# Designing a minibinder against a spider peptidase A2 domain protein

The target is a peptidase A2 domain-containing protein from Araneus ventricosus.

Target sequence: MTATGDLQKFDRLLITDRKSDLRFSVDSGASISFVPAKIYRGRRGSNFMLSAANSTRIRTYGELHLNINIGLRRIFPFAFIIANVSHPILGMDFLTKYALILDFKKKLLTDSLTSLQAVGTPSR

Starting binder: EDEEVYTLKDGTELVAAFVEPDEGDARAFRTLFVIHPARNLFYFFKFLRDGTVKAFVNGEKIEVDARAKSEAEARRVARRLIREVKAALNQ

This is the structural model for those sequences.
């Protein structure tokens, strides 16, 4: 796979937040978790974040606090960055804060504190 | 074309996007995001194929009195919802 593999449409793990109905892509290659603005192309943003995978600057437009419910019998409060991304992303900041382990092969997100697992769906 | 930016009376921006639903969401045929970054307001509306409209503000479900079973109806409802948000924020 080339250097652009983590930006292409290969298998992604999708998990729905049961409270917001947002469908998150779990991406251990992303250092930051995002929700999309989807339409700030060409507009002046207030902040930029670099993607570790490709060093791309991402315009940001504030924060959104969500109480994430992904079926692990816990609620995960978290501040997401509103950014010019195409879809919601659960990144390493979320995964490390809550000690969640991504098993991409088994399509599972495991809570290391409780051993409970959430089954994601692969992207089509 | 399916996105618009409005400048409110206080100079802040309201951004609206009427777009395809997220990947893997087979029950929705359109979604609407209405975002006011300066106040951290994030509206999310799903237009479902059964004609119902699900609505969320900052990740919390709210009730909305709206139905739309077609693209044309969903566009009309989306424009109405945008106007209502604009009016509330221009107070």
């Amino acid at each position: 796979m080339t250097a652009t593999g983590d930006l292409q449409k290969f298998d992604r793990l999708l998990i729905t937040d049961r409270k917001s109905d947002l469908r998150f892509s779990v991406d251990s290659g992303a250092s930051i978790s995002f929700v999309p603005a989807k339409i700030y192309r060409g507009r002046r943003g207030s902040n930029f974040m670099l993607s570790a995978a490709n060093s791309t600057r991402i315009r940001t437009y504030g924060e959104l606090h969500l109480n994430i419910n992904i079926g692990l019998r816990r609620i995960f409060p978290f501040a997401f960055i509103i950014a010019n991304v195409s879809h919601p992303i659960l990144g390493m900041d979320f995964l490390t804060k809550y000690a969640l382990i991504l098993d991409f092969k088994k399509k599972l997100l495991t809570d290391s504190l409780t051993s409970l697992q959430a089954v994601g769906t692969p992207s089509r | 074309e399916d996105e618009e930016v409005y400048t409110l009376k206080d100079g802040t921006e309201l951004v609206a996007a009427f777009v395809e639903p997220d990947e893997g969401d087979a029950r929705a045929f359109r979604t609407l995001f209405v975002i006011h970054p300066a106040r951290n307001l994030f509206y999310f509306f799903k237009f479902l194929r059964d004609g119902t409209v699900k609505a969320f503000v900052n990740g919390e479900k709210i009730e909305v009195d709206a139905r739309a079973k077609s693209e044309a109806e969903a566009r009309r409802v989306a424009r109405r919802l945008i106007r209502e948000v604009k009016a509330a924020l221009n107070q």

All structures and binding effects here are computed by a model rather than measured.

## The binder's sheet and adjoining loops

What does A17S/E23D/F33M do to the starting binder, our first template? Binder A17 has no steady contact, E23 touches target S123 and hydrogen-bonds to the backbone of target R124, and F33 lies against target P36 and K38.

Prediction: The modelled interaction gets weaker, and the variant cannot be placed reliably. A shorter acid and a lost aromatic ring could each contribute.

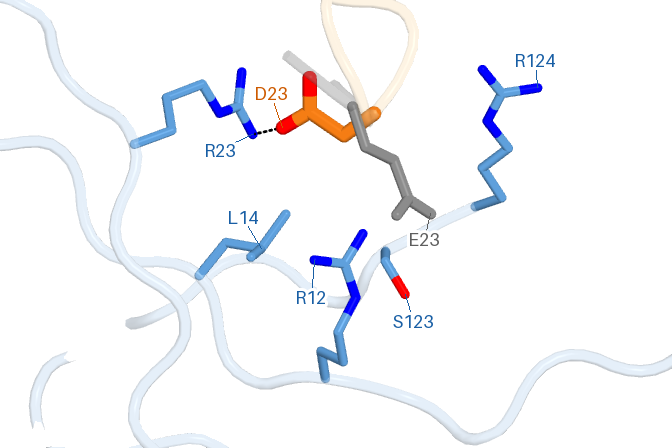
Binder E23D near target R23, S123 and R124, with the old side chain gray, the new one orange and target residues blue. In every panel, a dashed line is a polar contact in that particular model; only those that persist from model to model count as bonds in the text.

Neither T12 nor R39 of the binder makes steady contact with the target. Does T12S/R39L matter?

Prediction: Yes, predicted affinity falls sharply and the binding position becomes uncertain. The contacts do not explain why.

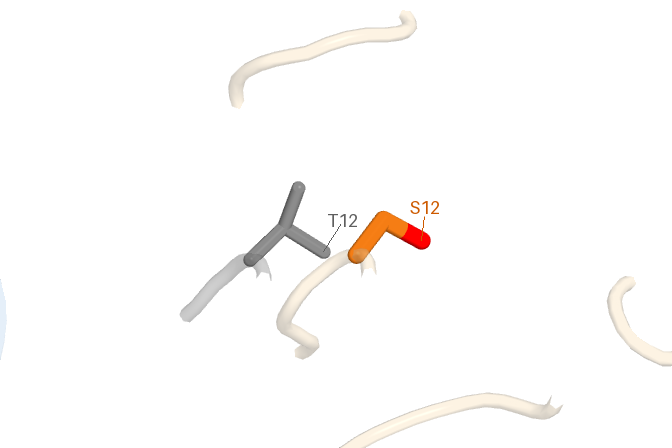
Binder T12S, with no target residue close enough to draw.

How does A17T/F42Y fare? Binder A17 has no regular partner, while F42 rests on target V35 and L64.

Prediction: The modelled interaction is much weaker, with no dependable pose. Tyrosine's hydroxyl may suit this hydrophobic patch poorly, though the bulkier residue at binder position 17 could also matter.

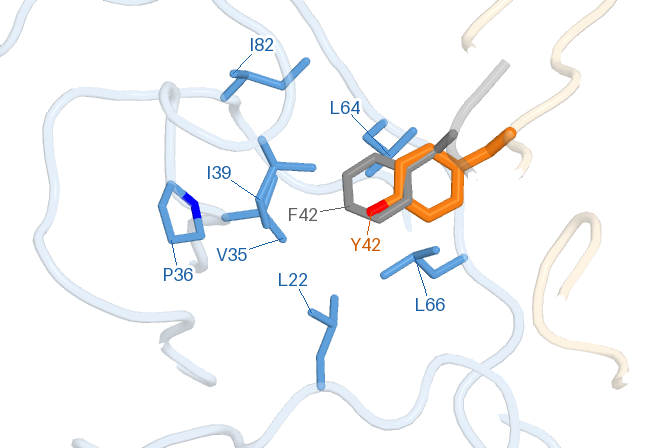
Binder F42Y among target V35, P36, L64 and L66.

What follows from V19G/F29L/I35F? In the binder, V19 touches target K38, F29 has no steady contact, and I35 touches target A37.

Prediction: Predicted affinity rises, and this variant becomes the template. Binder F35 reaches target Y61 and I82, while G19 and L29 have no steady partners. Binder D22 also gains contact with target R23, and binder F33 with target L22. The larger ring plausibly covers more hydrophobic surface, but its share of the gain is not isolated.

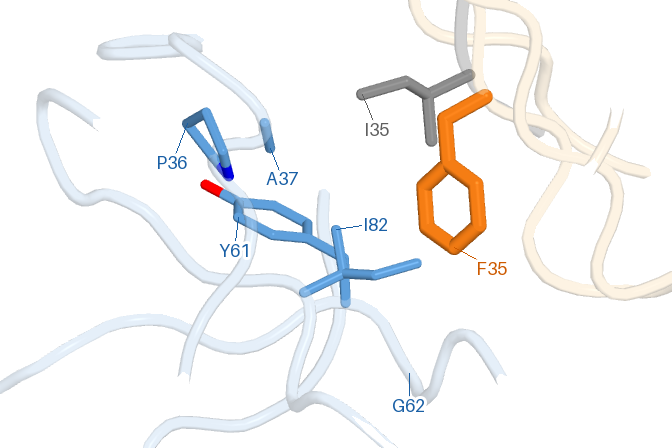
Binder I35F beside target A37, Y61 and I82.

Binder F18 has no steady contact, D22 leans on target R23, and F35 sits against target Y61 and I82. What happens with F18M/D22E/F35R?

Prediction: Predicted affinity drops steeply, and the model finds no convincing complex. One likely cost is placing a charge where a ring met nonpolar surface.

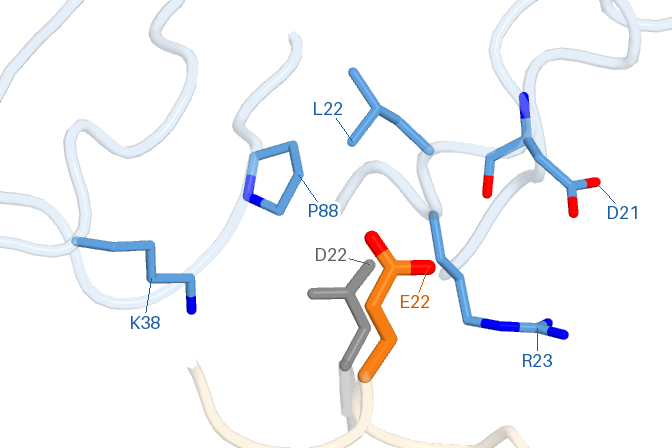
Binder D22E near target D21, L22 and R23.

## The first strands and the target's I39 loop

What is the effect of E3M/E13R? Binder E3 lies against target I39, and E13 only grazes target R43 and R44.

Prediction: The modelled interaction weakens greatly and the pose is unresolved. This target loop is rich in basic residues, so removing two acids and adding an arginine may create repulsion.

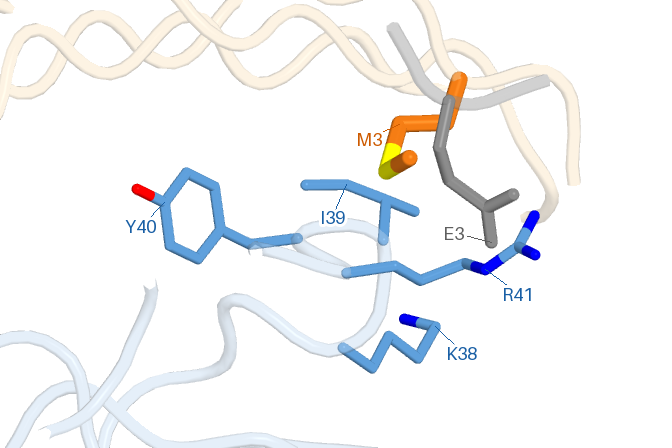
Binder E3M beside target K38, I39, Y40 and R41.

And E4Q/V5Q/D25E? Binder E4 has no steady partner, V5 brushes target R43, and D25 contacts target R23.

Prediction: Predicted affinity falls a long way, with no reliable placement. These few contacts say little about the cause, though the longer acid may fit less well beside target R23.

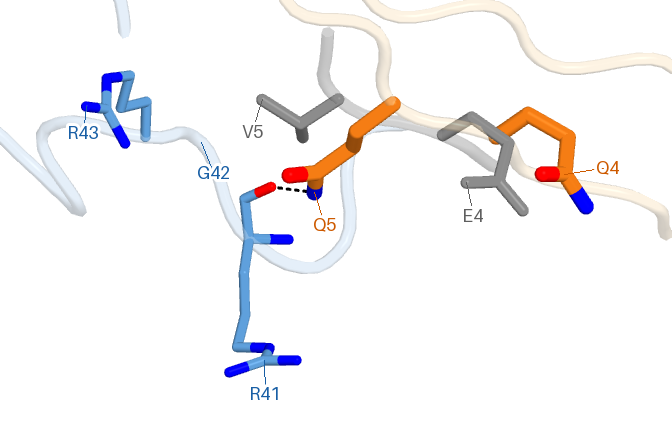
Binder V5Q and E4Q near target R41, G42 and R43.

Binder V15 touches target I39, and N40 hydrogen-bonds to the backbone of target E63. Where does V15I/N40P lead?

Prediction: The modelled interaction gets weaker. Binder I15 still meets target I39, and binder F35 adds contact with target A37, but P40 hardly reaches target E63. Proline cannot donate a hydrogen bond and constrains the backbone, which may account for the loss.

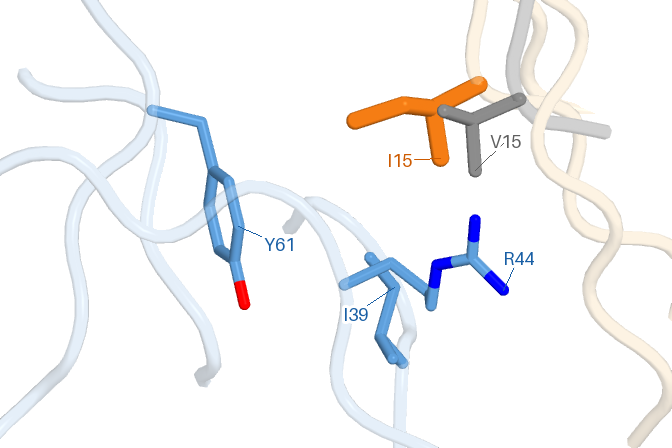
Binder V15I near target I39, R44 and Y61.

## The hydrophobic patch and its charged rim

What about A17E/F35R/N40G? In this template, binder A17 touches target K38, F35 contacts target Y61 and I82, and N40 bonds to the backbone of target E63.

Prediction: Predicted affinity is far lower, and the docking is uncertain. Any attraction between the new glutamate and target K38 is probably outweighed by losing both the ring and the asparagine side chain.

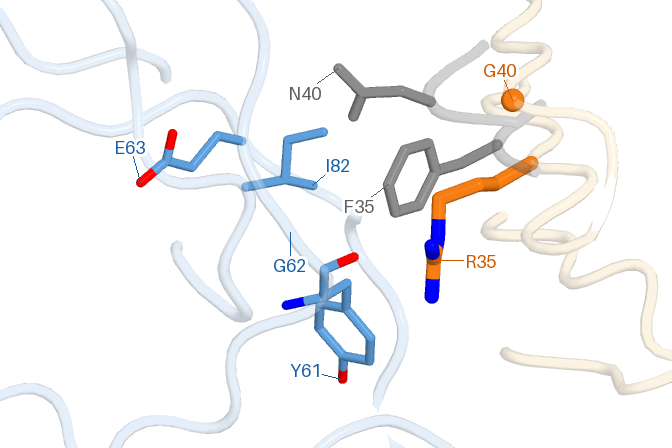
Binder F35R and N40G, laid onto the template's pose, near target Y61, E63 and I82.

Binder E3 contacts target I39. Binder K46 and K54 both form salt bridges with target D21, and K46 also hydrogen-bonds to its backbone. What does E3I/K46E/K54H bring?

Prediction: A much weaker modelled interaction, without a trustworthy pose. Target D21 would now face a like charge and a mostly neutral histidine, a likely source of the decline.

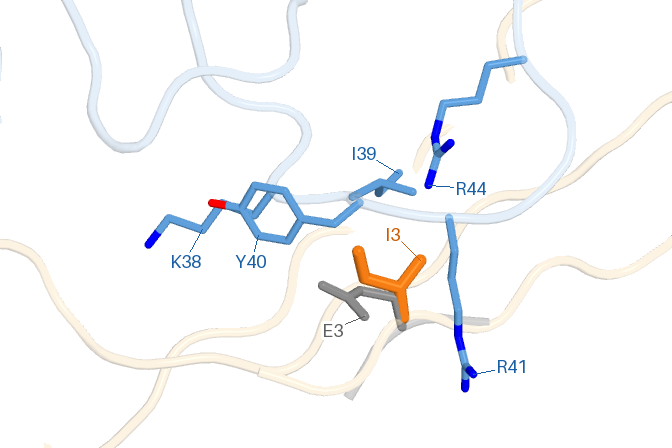
Binder E3I, laid onto the template's pose, near target K38, I39 and Y40.

How does the model respond to T12S/F33Y? Binder T12 has no steady contact, and F33 lies on target L22, P36 and K38.

Prediction: The modelled interaction gets stronger, making this the new template. Binder Y33 keeps the same partners, and S12 still has none. Binder E23 gains a salt bridge with target R12 and contact with target L14, while binder F42 picks up target V35. Tyrosine may suit a site that mixes nonpolar surface with a lysine, although neither mutation is tested alone. Since T12S is tolerated here, R39L is the likelier cause of the earlier T12S/R39L loss.

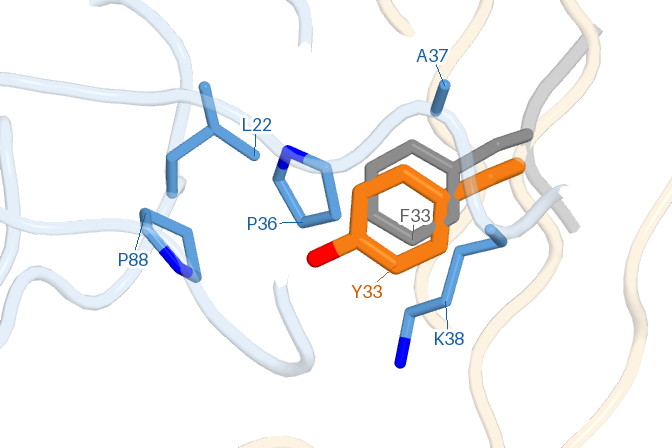
Binder F33Y beside target L22, P36 and K38.

Binder E23 now pairs with target R12, touches target L14 and S123, and makes a backbone hydrogen bond with target R23. Binder F35 covers target A37, Y61 and I82, and F42 covers target V35, P36 and L64. What comes of E23H/F35I/F42L?

Prediction: Predicted affinity falls heavily, and no pose is convincing. The variant gives up an acid and shrinks two rings to aliphatic side chains, probably costing both charge pairing and packing.

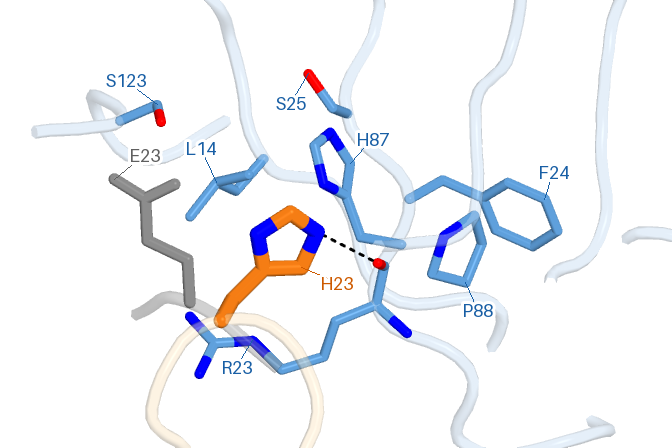
Binder E23H near target L14, R23 and S123.

## Around target K19 to R23

What does D25E/G59A/E60H change? Binder D25 touches target R23, G59 skims target K19, S20 and L66, and E60 rests against target K19 in a salt bridge.

Prediction: The modelled interaction becomes far weaker and the placement doubtful. Histidine is unlikely to replace that salt bridge, and alanine may strain a turn that relies on glycine. D25E, present in a second large loss, could also contribute.

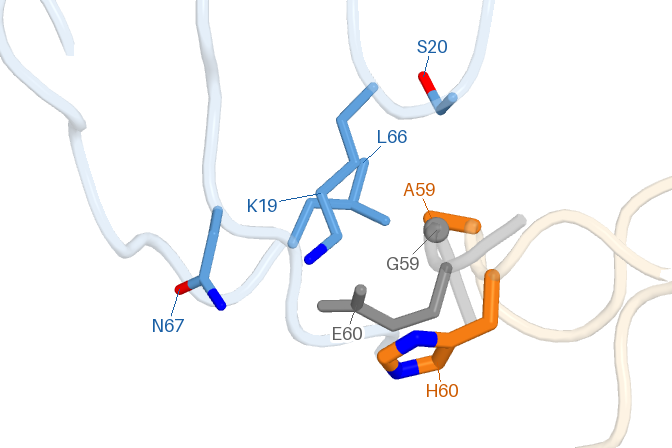
Binder G59A and E60H near target K19, S20 and L66.

Y33F/E60D removes a hydroxyl and shortens an acid. Binder Y33 contacts target L22, P36 and K38, while E60 both packs and pairs with target K19. Does the difference show?

Prediction: It does, as a large fall in predicted affinity. Binder F33 retains only target P36, D60 keeps the salt bridge but loses the packing, and binder E23 loses target L14. Phenylalanine served at position 33 in earlier templates, so the shorter reach of aspartate may be part of the cause.

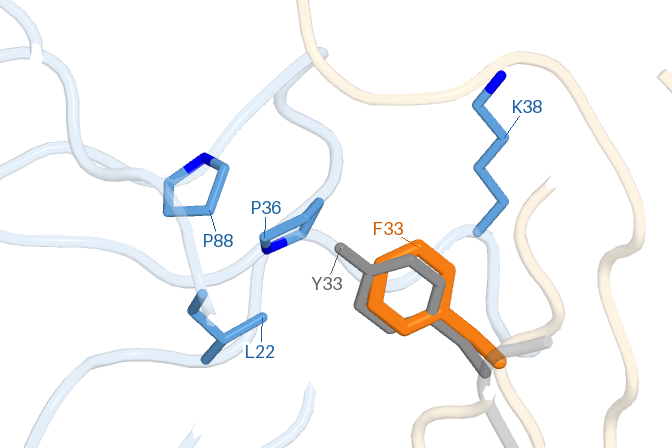
Binder Y33F beside target L22, P36 and K38.

Binder L41 has no steady contact, and F44 sits on target D21 and L22. What is the result of L41R/F44Y?

Prediction: Predicted affinity rises, and the variant takes over as template. Binder Y44 keeps both partners, and R41 has no steady contact. A hydroxyl may be comfortable beside the target's aspartate, but the contacts do not explain the gain or assign it to either mutation.

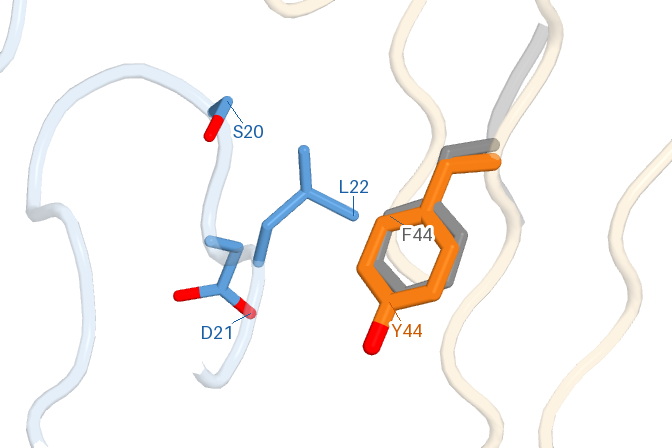
Binder F44Y beside target S20, D21 and L22.

## Across the sheet to its edges

What happens with T31R/R41A/F42Y? Binder T31 and R41 have no regular target partners, while F42 lies on target V35, P36 and L64.

Prediction: The modelled interaction weakens severely, leaving no reliable pose. Both variants carrying F42Y lose heavily, which suggests that this patch disfavors a hydroxyl, although other mutations accompany it each time.

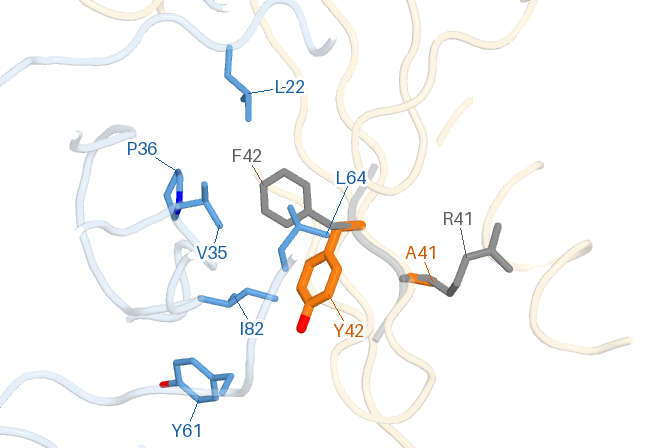
Binder F42Y and R41A, laid onto the template's pose, near target V35, P36 and L64.

Binder E3 touches target I39 and Y40 and hydrogen-bonds to the latter's backbone, while D25 contacts target R23. How does E3I/D25N compare?

Prediction: Predicted affinity is essentially unchanged, and the template stays. Binder I3 keeps only target Y40, and N25 barely reaches target R23. Binder E23 also loses its hydrogen bond to target R124, binder F42 its contact with target P36, and binder K46 its packing on target D21. These contacts appear dispensable here. That tolerance points to the lysine mutations as the likelier problem in E3I/K46E/K54H.

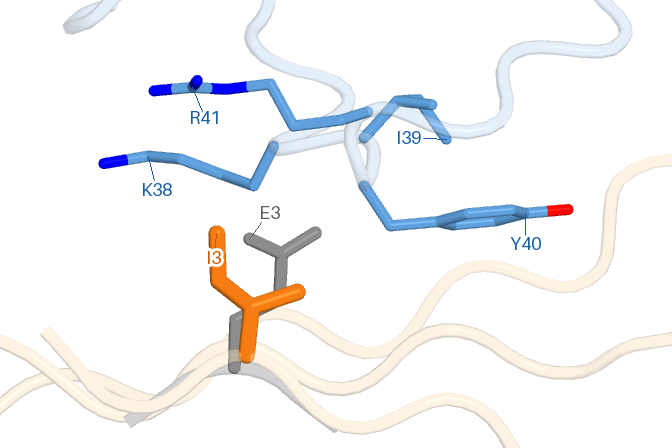
Binder E3I near target K38, I39, Y40 and R41.

## What this target wants from a binder

The best design carries T12S/V19G/F29L/F33Y/I35F/L41R/F44Y. Its predicted affinity is far higher than the starting binder's, and its interface is modelled with confidence.

Best binder: EDEEVYTLKDGSELVAAFGEPDEGDARALRTLYVFHPARNRFYYFKFLRDGTVKAFVNGEKIEVDARAKSEAEARRVARRLIREVKAALNQ

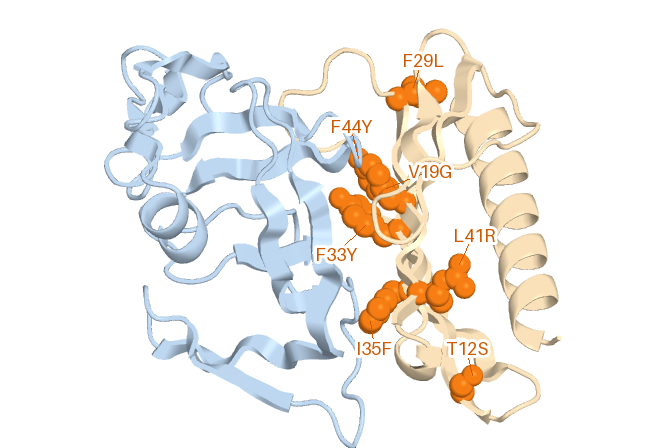
The whole final complex, with the target pale blue, the binder pale orange and side chains that differ from the start as orange spheres.

The predictions favor a binder sheet with four aromatic residues matched to their surroundings. Phenylalanine suits the more hydrophobic sites, with F35 on target A37, Y61 and I82, and F42 on target V35, P36 and L64. Tyrosine suits sites bordered by a charge, with Y33 on target P36 and K38, and Y44 on target D21 and L22.

Around these rings, the model favors complementary charges: binder K46 and K54 at target D21, binder E60 at target K19, and binder E13 at target R43. It also favors keeping binder N40 for its hydrogen bond to the backbone of target E63, and the binder's D22 to D25 loop along target R23, with glutamate at position 23. Binder positions 3 and 25 show some latitude, accepting isoleucine and asparagine together.

The changes to avoid, going by the predictions, are arginine or a smaller side chain at binder position 35, tyrosine or leucine at 42, proline or glycine at 40, glutamate at 25, a shorter acid at 23 or 60, and loss of the rim's charge pairs. Every variant combines several mutations, so these preferences for single positions remain inferences.